# Mutations in a nanobody against a Methylophaga gamma-glutamylcyclotransferase family protein

The target was a gamma-glutamylcyclotransferase family protein from Methylophaga: MNNKYLFVYGTLMHNSEHPMHQVLQAHSEFVCHGRIRAQLYQIHDYPGAVLSNMADDEVHGEVYRLATPSVLAQLDDFEECSAAFPEPREYRRQTVEVTVSGGKSISAWAYIYNHPVDPNKRIVNGRFQLKSWQ

The starting nanobody, numbered sequentially along its chain, was: QVQLVESGGGLVQSGDSLRLSCTASGRISSLKPVGWYRQAPGKRRELVADIYKAGSLLYADSVKGRFTISRDNTKDTVYLQMNSLKPEDTAVYYCNALKGKSGIQYWGKGTQVTVSS

Structure prediction before any mutation:
């Protein structure tokens, strides 16, 4: 199945100023904001989302349509989740249902965190930010 | 803290080849990606080529088929083999490396490449 959408919620978002966002931006088009049913955690200075069955759990992010789907190879390598990396991998790239405006859903790839999380590092509002504007 | 040192730049003629080297003061295999940017006078710095930790490669369209990036982890060095050089390739070439997922970047001082017609 050739999914052309990617949901990003951390360092790949435009507001992170991360160099890998520039790679994404050169190979995709921003579609919309959205959210997934998940919990967000701080992992060092980057985030990880863990899927949740709880209705109130939300992680907010951005949906991109991949113009050059082969860029997923570089993203998978960067996230250390390709077959070249040992199990258990820190992230898994998997399909998620992204809720967008108007009550609609988009099926998109997302990098889902796959290691144990520290409950004390939960980002309760589900929104990752590297810097704050005061 | 990692230092990146470029070498191999110079003045060449159109159609010539050059090989740039970027040597890291630490383990280059822990950086992802490592690659090359270039900046011509009056232009923005642009990505030329990246090599990722597991070996996937990314090239700018303008250099595909002419340039090859490679890495030797035993020498902590990344190379850029530049073939069929054109005057448009004239720029300062900078080595760049990304430390993990945090977005911290290391930059070399740059090496000048000048291609005359």
């Amino acid at each position: 199945m050739n999914n052309k959408y990617l949901f990003v919620y951390g360092t790949l978002m435009h507001n992170s100023e991360h160099p890998m966002h520039q790679v994404l931006q050169a190979h995709s088009e921003f579609v919309c904001h959205g959210r997934i049913r998940a919990q967000l955690y701080q992992i060092h200075d980057y985030p990880g989302a863990v899927l949740s069955n709880m209705a109130d759990d939300e992680v907010h992010g951005e949906v991109y349509r991949l113009a050059t789907p082969s860029v997923l190879a570089q993203l998978d390598d960067f996230e250390e989740c390709s077959a070249a990396f040992p199990e258990p991998r820190e992230y898994r790239r998997q399909t998620v249902e992204v809720t967008v405006s108007g009550g609609k859903s988009i099926s998109a790839w997302a990098y889902i965190y796959n290691h144990p999380v520290d409950p004390n590092k939960r980002i309760v509002n589900g929104r990752f930010q590297l810097k704050s504007w005061q | 803290q990692v230092q990146l040192v470029e070498s191999g730049g110079g003045l060449v003629q159109s159609g010539d080849s050059l090989r740039l080297s970027c040597t890291a003061s630490g383990r280059i295999s822990s950086l992802k990606p490592v690659g090359w940017y270039r900046q011509a006078p009056g232009k923005r710095r642009e990505l030329v080529a990246d090599i990722y930790k597991a070996g996937s490669l990314l090239y700018a369209d303008s250099v595909k088929g002419r340039f090859t990036i490679s890495r030797d982890n035993t020498k902590d060095t990344v190379y850029l083999q530049m073939n069929s050089l054109k005057p448009e390739d004239t720029a300062v070439y900078y080595c760049n490396a990304l430390k993990g997922k945090s977005g911290i970047q290391y930059w070399g001082k740059g090496t000048q490449v000048t291609v005359s017609s």

All structures and binding outcomes here were computed, and none was measured.

1. The variant Y52P/L58A was classed as strongly reducing predicted affinity. In the binder's CDR2, Y52 had packed against target M20, Q74, D77 and F78, and L58 against target V23, H27 and Q74. The variant had no reliable pose. Losing two large side chains from this helical surface was a likely cause, though their shares could not be separated.

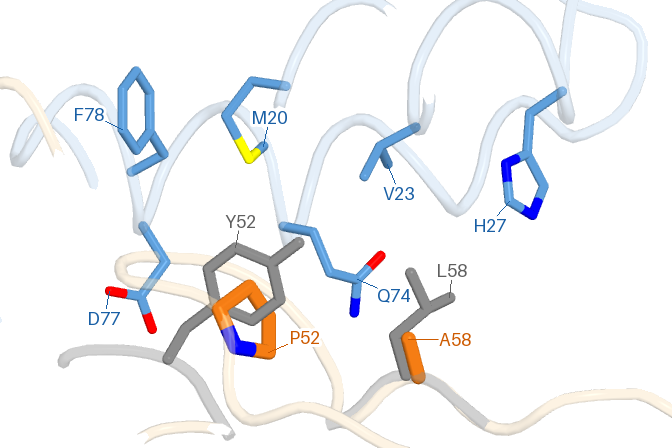
Y52P/L58A overlaid on the earlier pose near target M20, V23, Q74 and F78, with old side chains gray, new ones orange and target residues blue. These views use one predicted model apiece and draw its polar contacts as dashes; the description keeps to bonds found in a majority of the models.

2. Next came S56T, which helped predicted binding. The serine had hydrogen-bonded to target D77 through both backbone and side chain. Threonine kept both bonds and added packing against target A73, Q74 and D77, so its extra methyl group probably improved the fit to the helix without sacrificing the hydroxyl. This variant became the baseline.

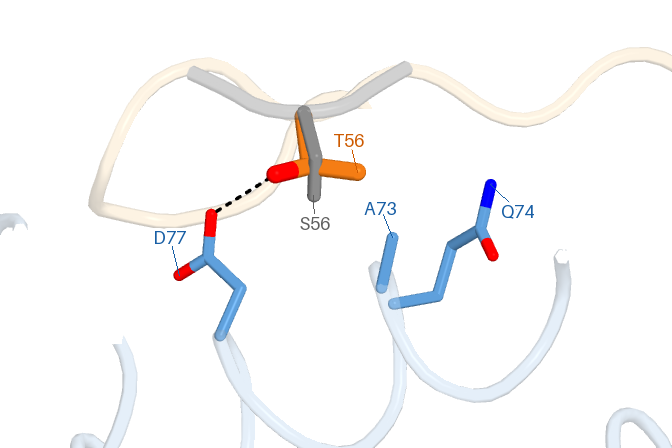
S56T beside target A73, Q74 and D77.

3. After L57D, the binder was expected to hold the target far more loosely than the baseline did. L57 had made only a backbone hydrogen bond to target Q74, which aspartate could in principle retain, yet no dependable pose emerged. The leucine may have supported the local shape of CDR2, but the contacts did not establish that.

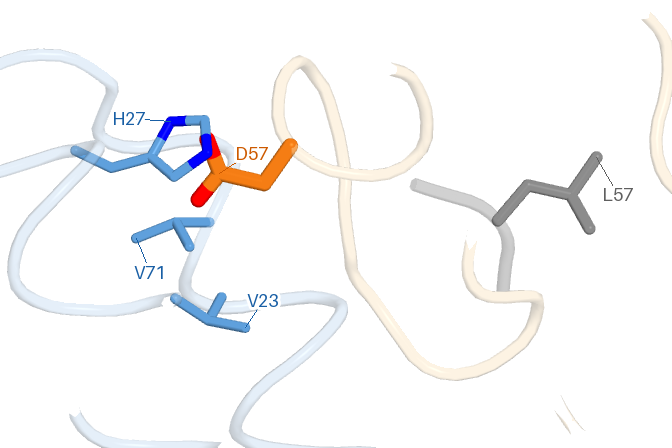
L57D overlaid on the earlier pose, with target V23, H27 and V71.

4. Q105E appeared to have no real effect on modelled binding. Glutamine and glutamate at this CDR3 position both rested on target P19, suggesting that the contact depended more on shape than on charge. Binder L98 also picked up target M20, to no evident benefit, and the mutation was not kept.

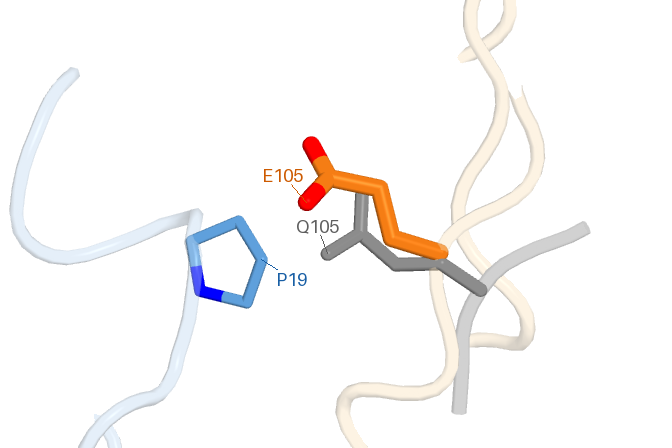
Q105E next to target P19.

5. When K101Y was applied, binding was predicted to weaken sharply. This CDR3 lysine had lain against target Y46, F78, E79 and Y91, with a salt bridge to target E90 and a backbone hydrogen bond to target H18. With tyrosine, the binder could not be placed confidently. A flexible chain with a positive tip probably suited this aromatic, acidic site much better than a bulky neutral ring.

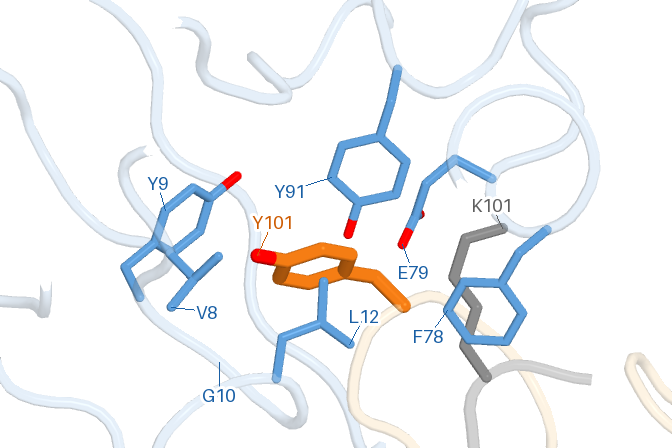
K101Y among target residues including Y9, F78, E79 and Y91.

6. G100Q was a probable impairment to computed binding. The CDR3 glycine had only grazed target H18 and F78, and glutamine made no consistent contact. So small a change in contacts hardly explained the result; the loop may have needed glycine's backbone freedom next to binder K101.

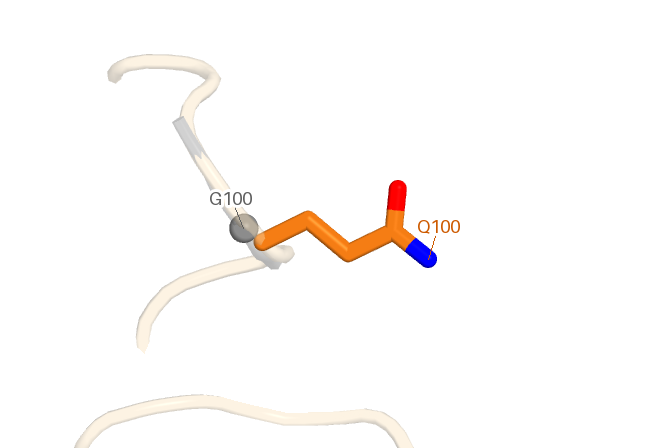
G100Q, with no target residue near enough to draw.

7. Y52D fell among the variants with greatly reduced predicted affinity. The tyrosine had covered target M20, Q74, D77 and F78, and replacing it alone was enough to leave the pose uncertain. Aspartate offered little surface for the methionine and phenylalanine, and its charge would probably have been unwelcome near target D77.

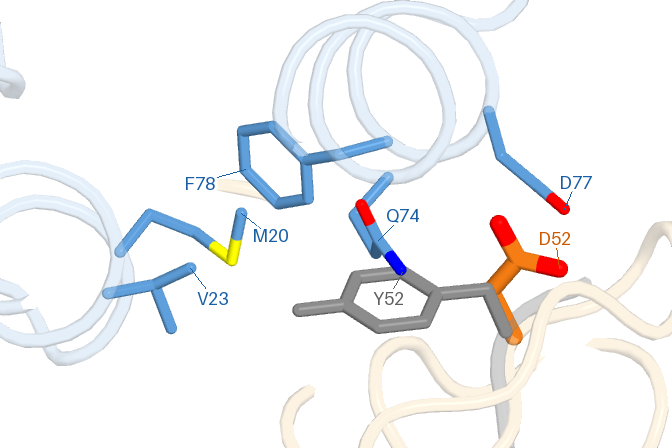
Y52D overlaid on the earlier pose, with target M20, V23, Q74, D77 and F78.

8. Then came S30E, which left predicted binding essentially unchanged. Neither serine nor glutamate at this CDR1 position touched the target consistently, which was presumably why the added charge was tolerated. The baseline kept its serine.

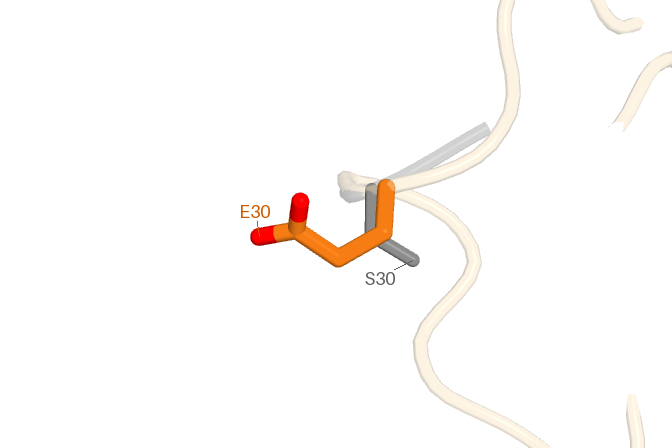
S30E, with no target residue within drawing distance.

9. After G100W/G103M, the modelled grip on the target was much looser than the baseline's. Both glycines had brushed target H18, and G100 also target F78. The variant had no trustworthy pose. Large side chains on either side of binder K101 may have crowded or reshaped CDR3, but neither mutation could be blamed alone.

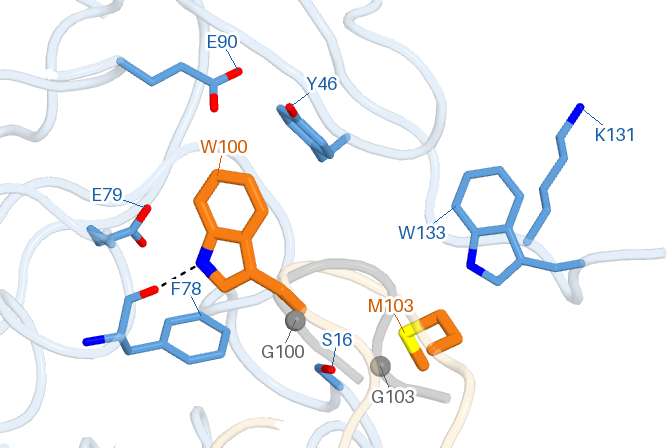
G100W/G103M with target residues including Y46, F78, E79 and W133.

10. T56F appeared to impair predicted binding severely. Threonine had fitted against target A73, Q74 and D77 while hydrogen-bonding to the aspartate, and with phenylalanine no convincing complex emerged. The ring had no hydroxyl to offer and was probably too large for a position so close to the helix.

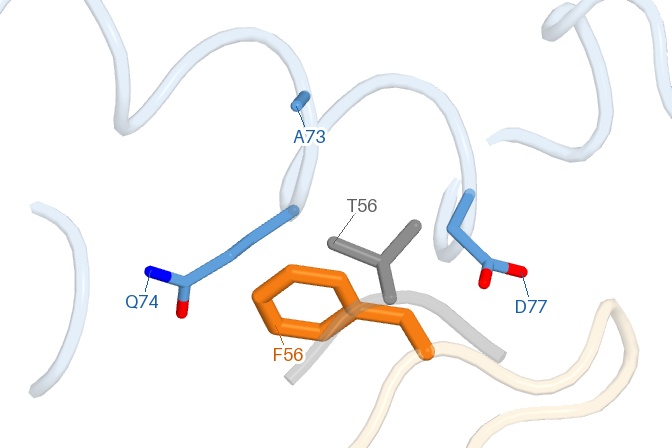
T56F with target A73, Q74 and D77.

11. With L57G applied, binding was expected to weaken greatly. The leucine's backbone had bonded to target Q74, whereas the glycine variant had no reliable placement. Taken with L57D, this suggested that the leucine side chain mattered indirectly, perhaps by holding that stretch of backbone in position.

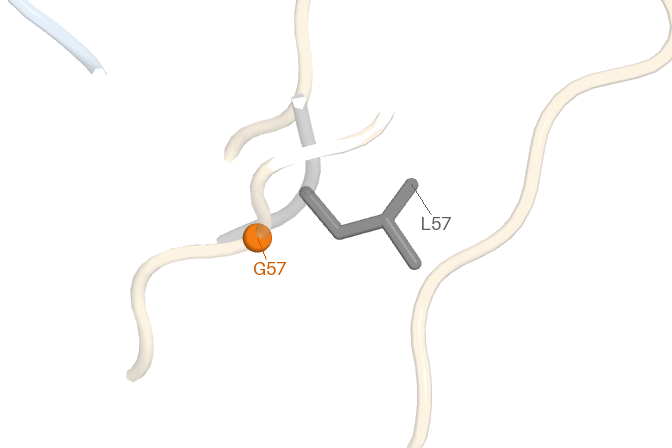
L57G, with no target residue close enough to show.

12. K101Y/Q105M was a probable, and large, impairment in the predictions. It replaced both the lysine that bridged to target E90 and the glutamine lying on target P19, leaving the pose unresolved. K101Y alone had already been very damaging, so the variant said little about methionine except that it offered no rescue.

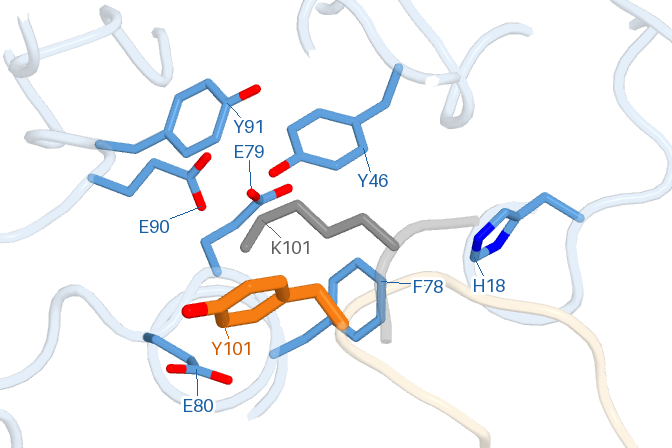
K101Y overlaid on the earlier pose, near target H18, Y46, F78, E79, E90 and Y91.

13. S102N was classed as reducing predicted affinity. The CDR3 serine had made only glancing contact with target H18 and D45, while asparagine packed against that aspartate and hydrogen-bonded to it. The contacts therefore did not explain the loss, and the variant was dropped despite its extra bond.

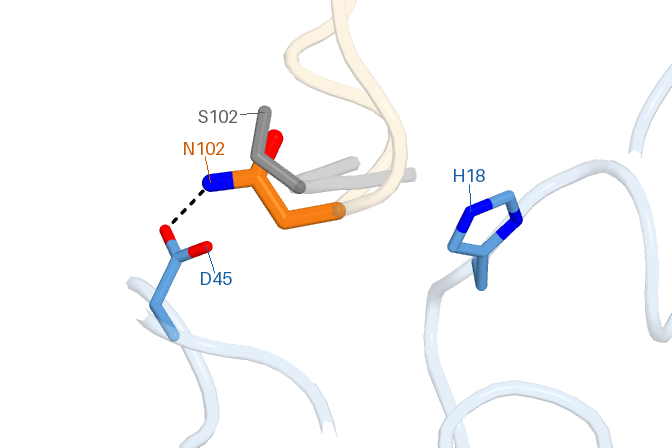
S102N beside target H18 and D45.

14. Next was L31F/P33Y, which helped modelled binding. In CDR1, P33 had scarcely reached target M20, whereas tyrosine packed against it, a favorable pairing of aromatic ring and methionine. Position 31 made no steady contact before or after. Elsewhere, packing was lost between binder K32 and target E80, binder Y52 and target F78, and binder L98 and target P19. The new ring offered a plausible explanation for the gain, but neither mutation was tested alone. Both joined S56T in the baseline.

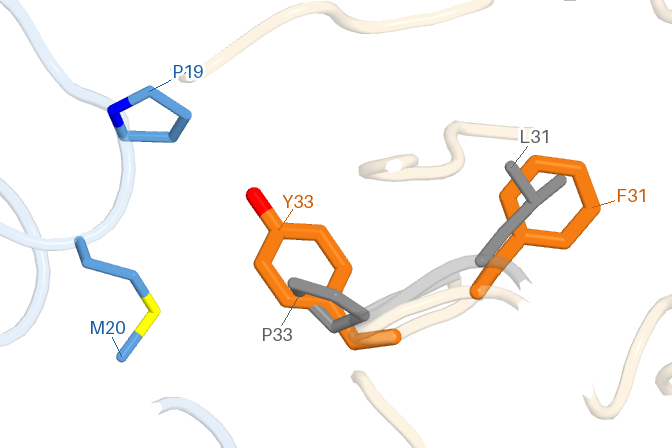
L31F/P33Y with target P19 and M20.

15. After Y52G/T56P, the binder was predicted to hold on far more loosely than the new baseline. Y52 had lain against target M20, Q74 and D77, and T56 had bonded to that same aspartate. No dependable pose remained. Glycine removed the ring, and proline removed both a hydroxyl and a backbone NH, so either could have undone the CDR2 contact.

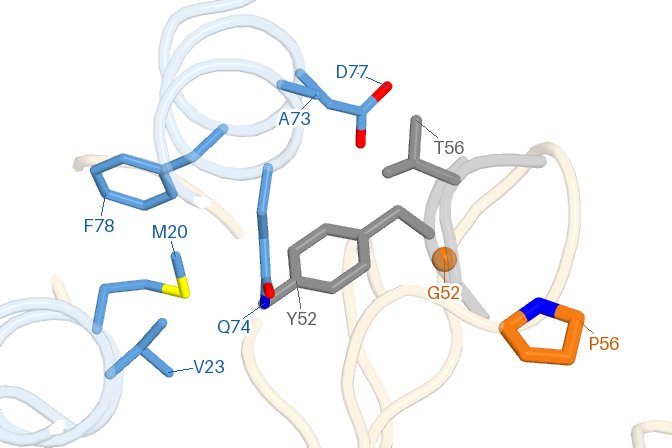
Y52G/T56P near target M20, A73, Q74, D77 and F78.

16. Y52L/T56D appeared to impair computed binding heavily. The same CDR2 contacts were at stake, and the complex could not be modelled with confidence. Leucine stayed hydrophobic but lacked tyrosine's broad face, while aspartate at 56 would probably have repelled target D77. The pairing left open whether leucine alone was tolerable.

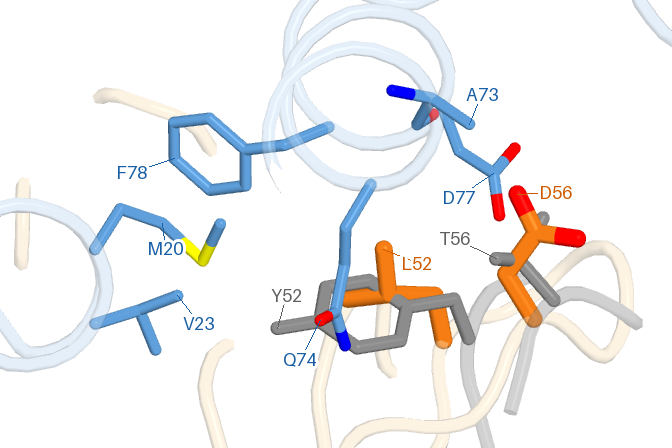
Y52L/T56D with target M20, V23, A73, Q74, D77 and F78.

17. When Y52D was applied to the current baseline, binding was again expected to weaken sharply. The ring that had covered target M20, Q74 and D77 was gone, and so was any clear pose. Binder Y33, although it also contacted target M20, evidently could not stand in for Y52.

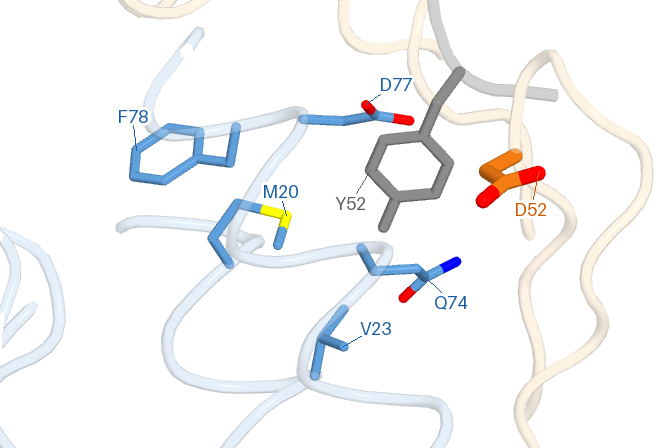
Y52D near target M20, V23, Q74, D77 and F78.

18. Y33F/T56S was a probable impairment to predicted binding. F33 kept the contact with target M20 and added target P19. S56 retained the side-chain bond to target D77 but lost the backbone bond and the packing against target A73, Q74 and D77. A new backbone bond from binder G55 to target D77 and renewed packing of binder L98 on target P19 did not compensate. Variant 2 pointed to the return to serine as the likely cost, though Y33F was never isolated.

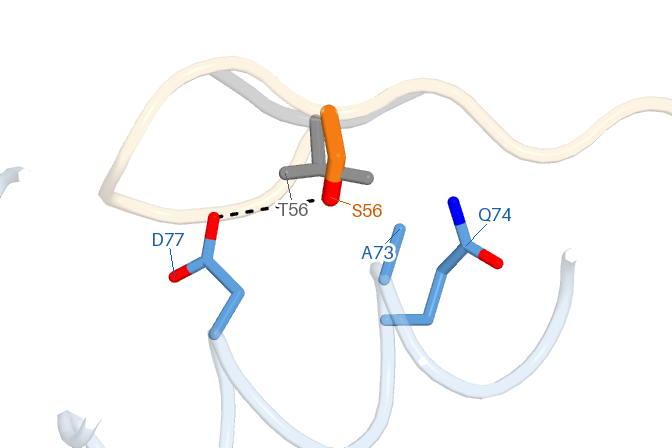
T56S beside target A73, Q74 and D77.

The best design was variant 14, carrying L31F/P33Y/S56T. It had a confidently modelled interface and was predicted to bind far better than the starting nanobody: QVQLVESGGGLVQSGDSLRLSCTASGRISSFKYVGWYRQAPGKRRELVADIYKAGTLLYADSVKGRFTISRDNTKDTVYLQMNSLKPEDTAVYYCNALKGKSGIQYWGKGTQVTVSS

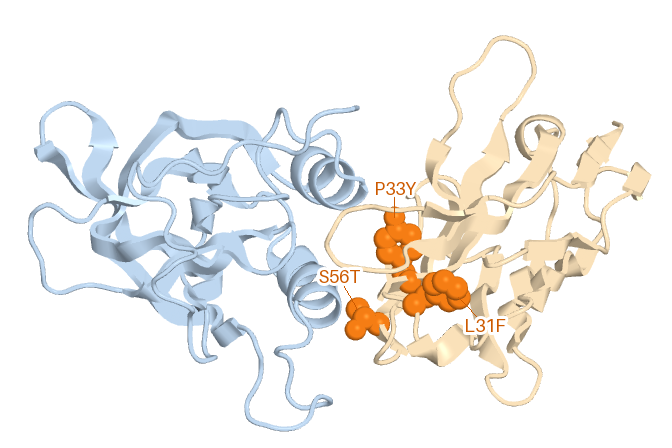
The whole final complex, with the target pale blue, the binder pale orange and the side chains changed by L31F/P33Y/S56T as orange spheres.

The predictions favored a CDR2 fitted closely to the target helix bearing Q74 and D77. That meant tyrosine at binder 52, threonine at 56 to combine hydrogen bonding with compact packing, and leucine at 57. In the best design, the backbones of binder K53, A54 and T56 all bonded to target D77, and binder L58 covered target V23 and Q74. In CDR1, the aromatic pair F31 and Y33 was favored, with Y33 on target M20.

Lysines met the target's acidic residues. Binder K32 and K53, neither of which was varied, paired with target E80. Binder K101 lay against target Y46, F78 and Y91, its salt bridge ending up on target E79 rather than E90. The predictions favored keeping its neighbors small, as G100, S102 and G103, and tolerated glutamate at binder 30 or 105 without gain. They argued against removing the ring at 52, putting a ring at 56 or 101, introducing aspartate at the CDR2 positions tested, and enlarging the residues around K101.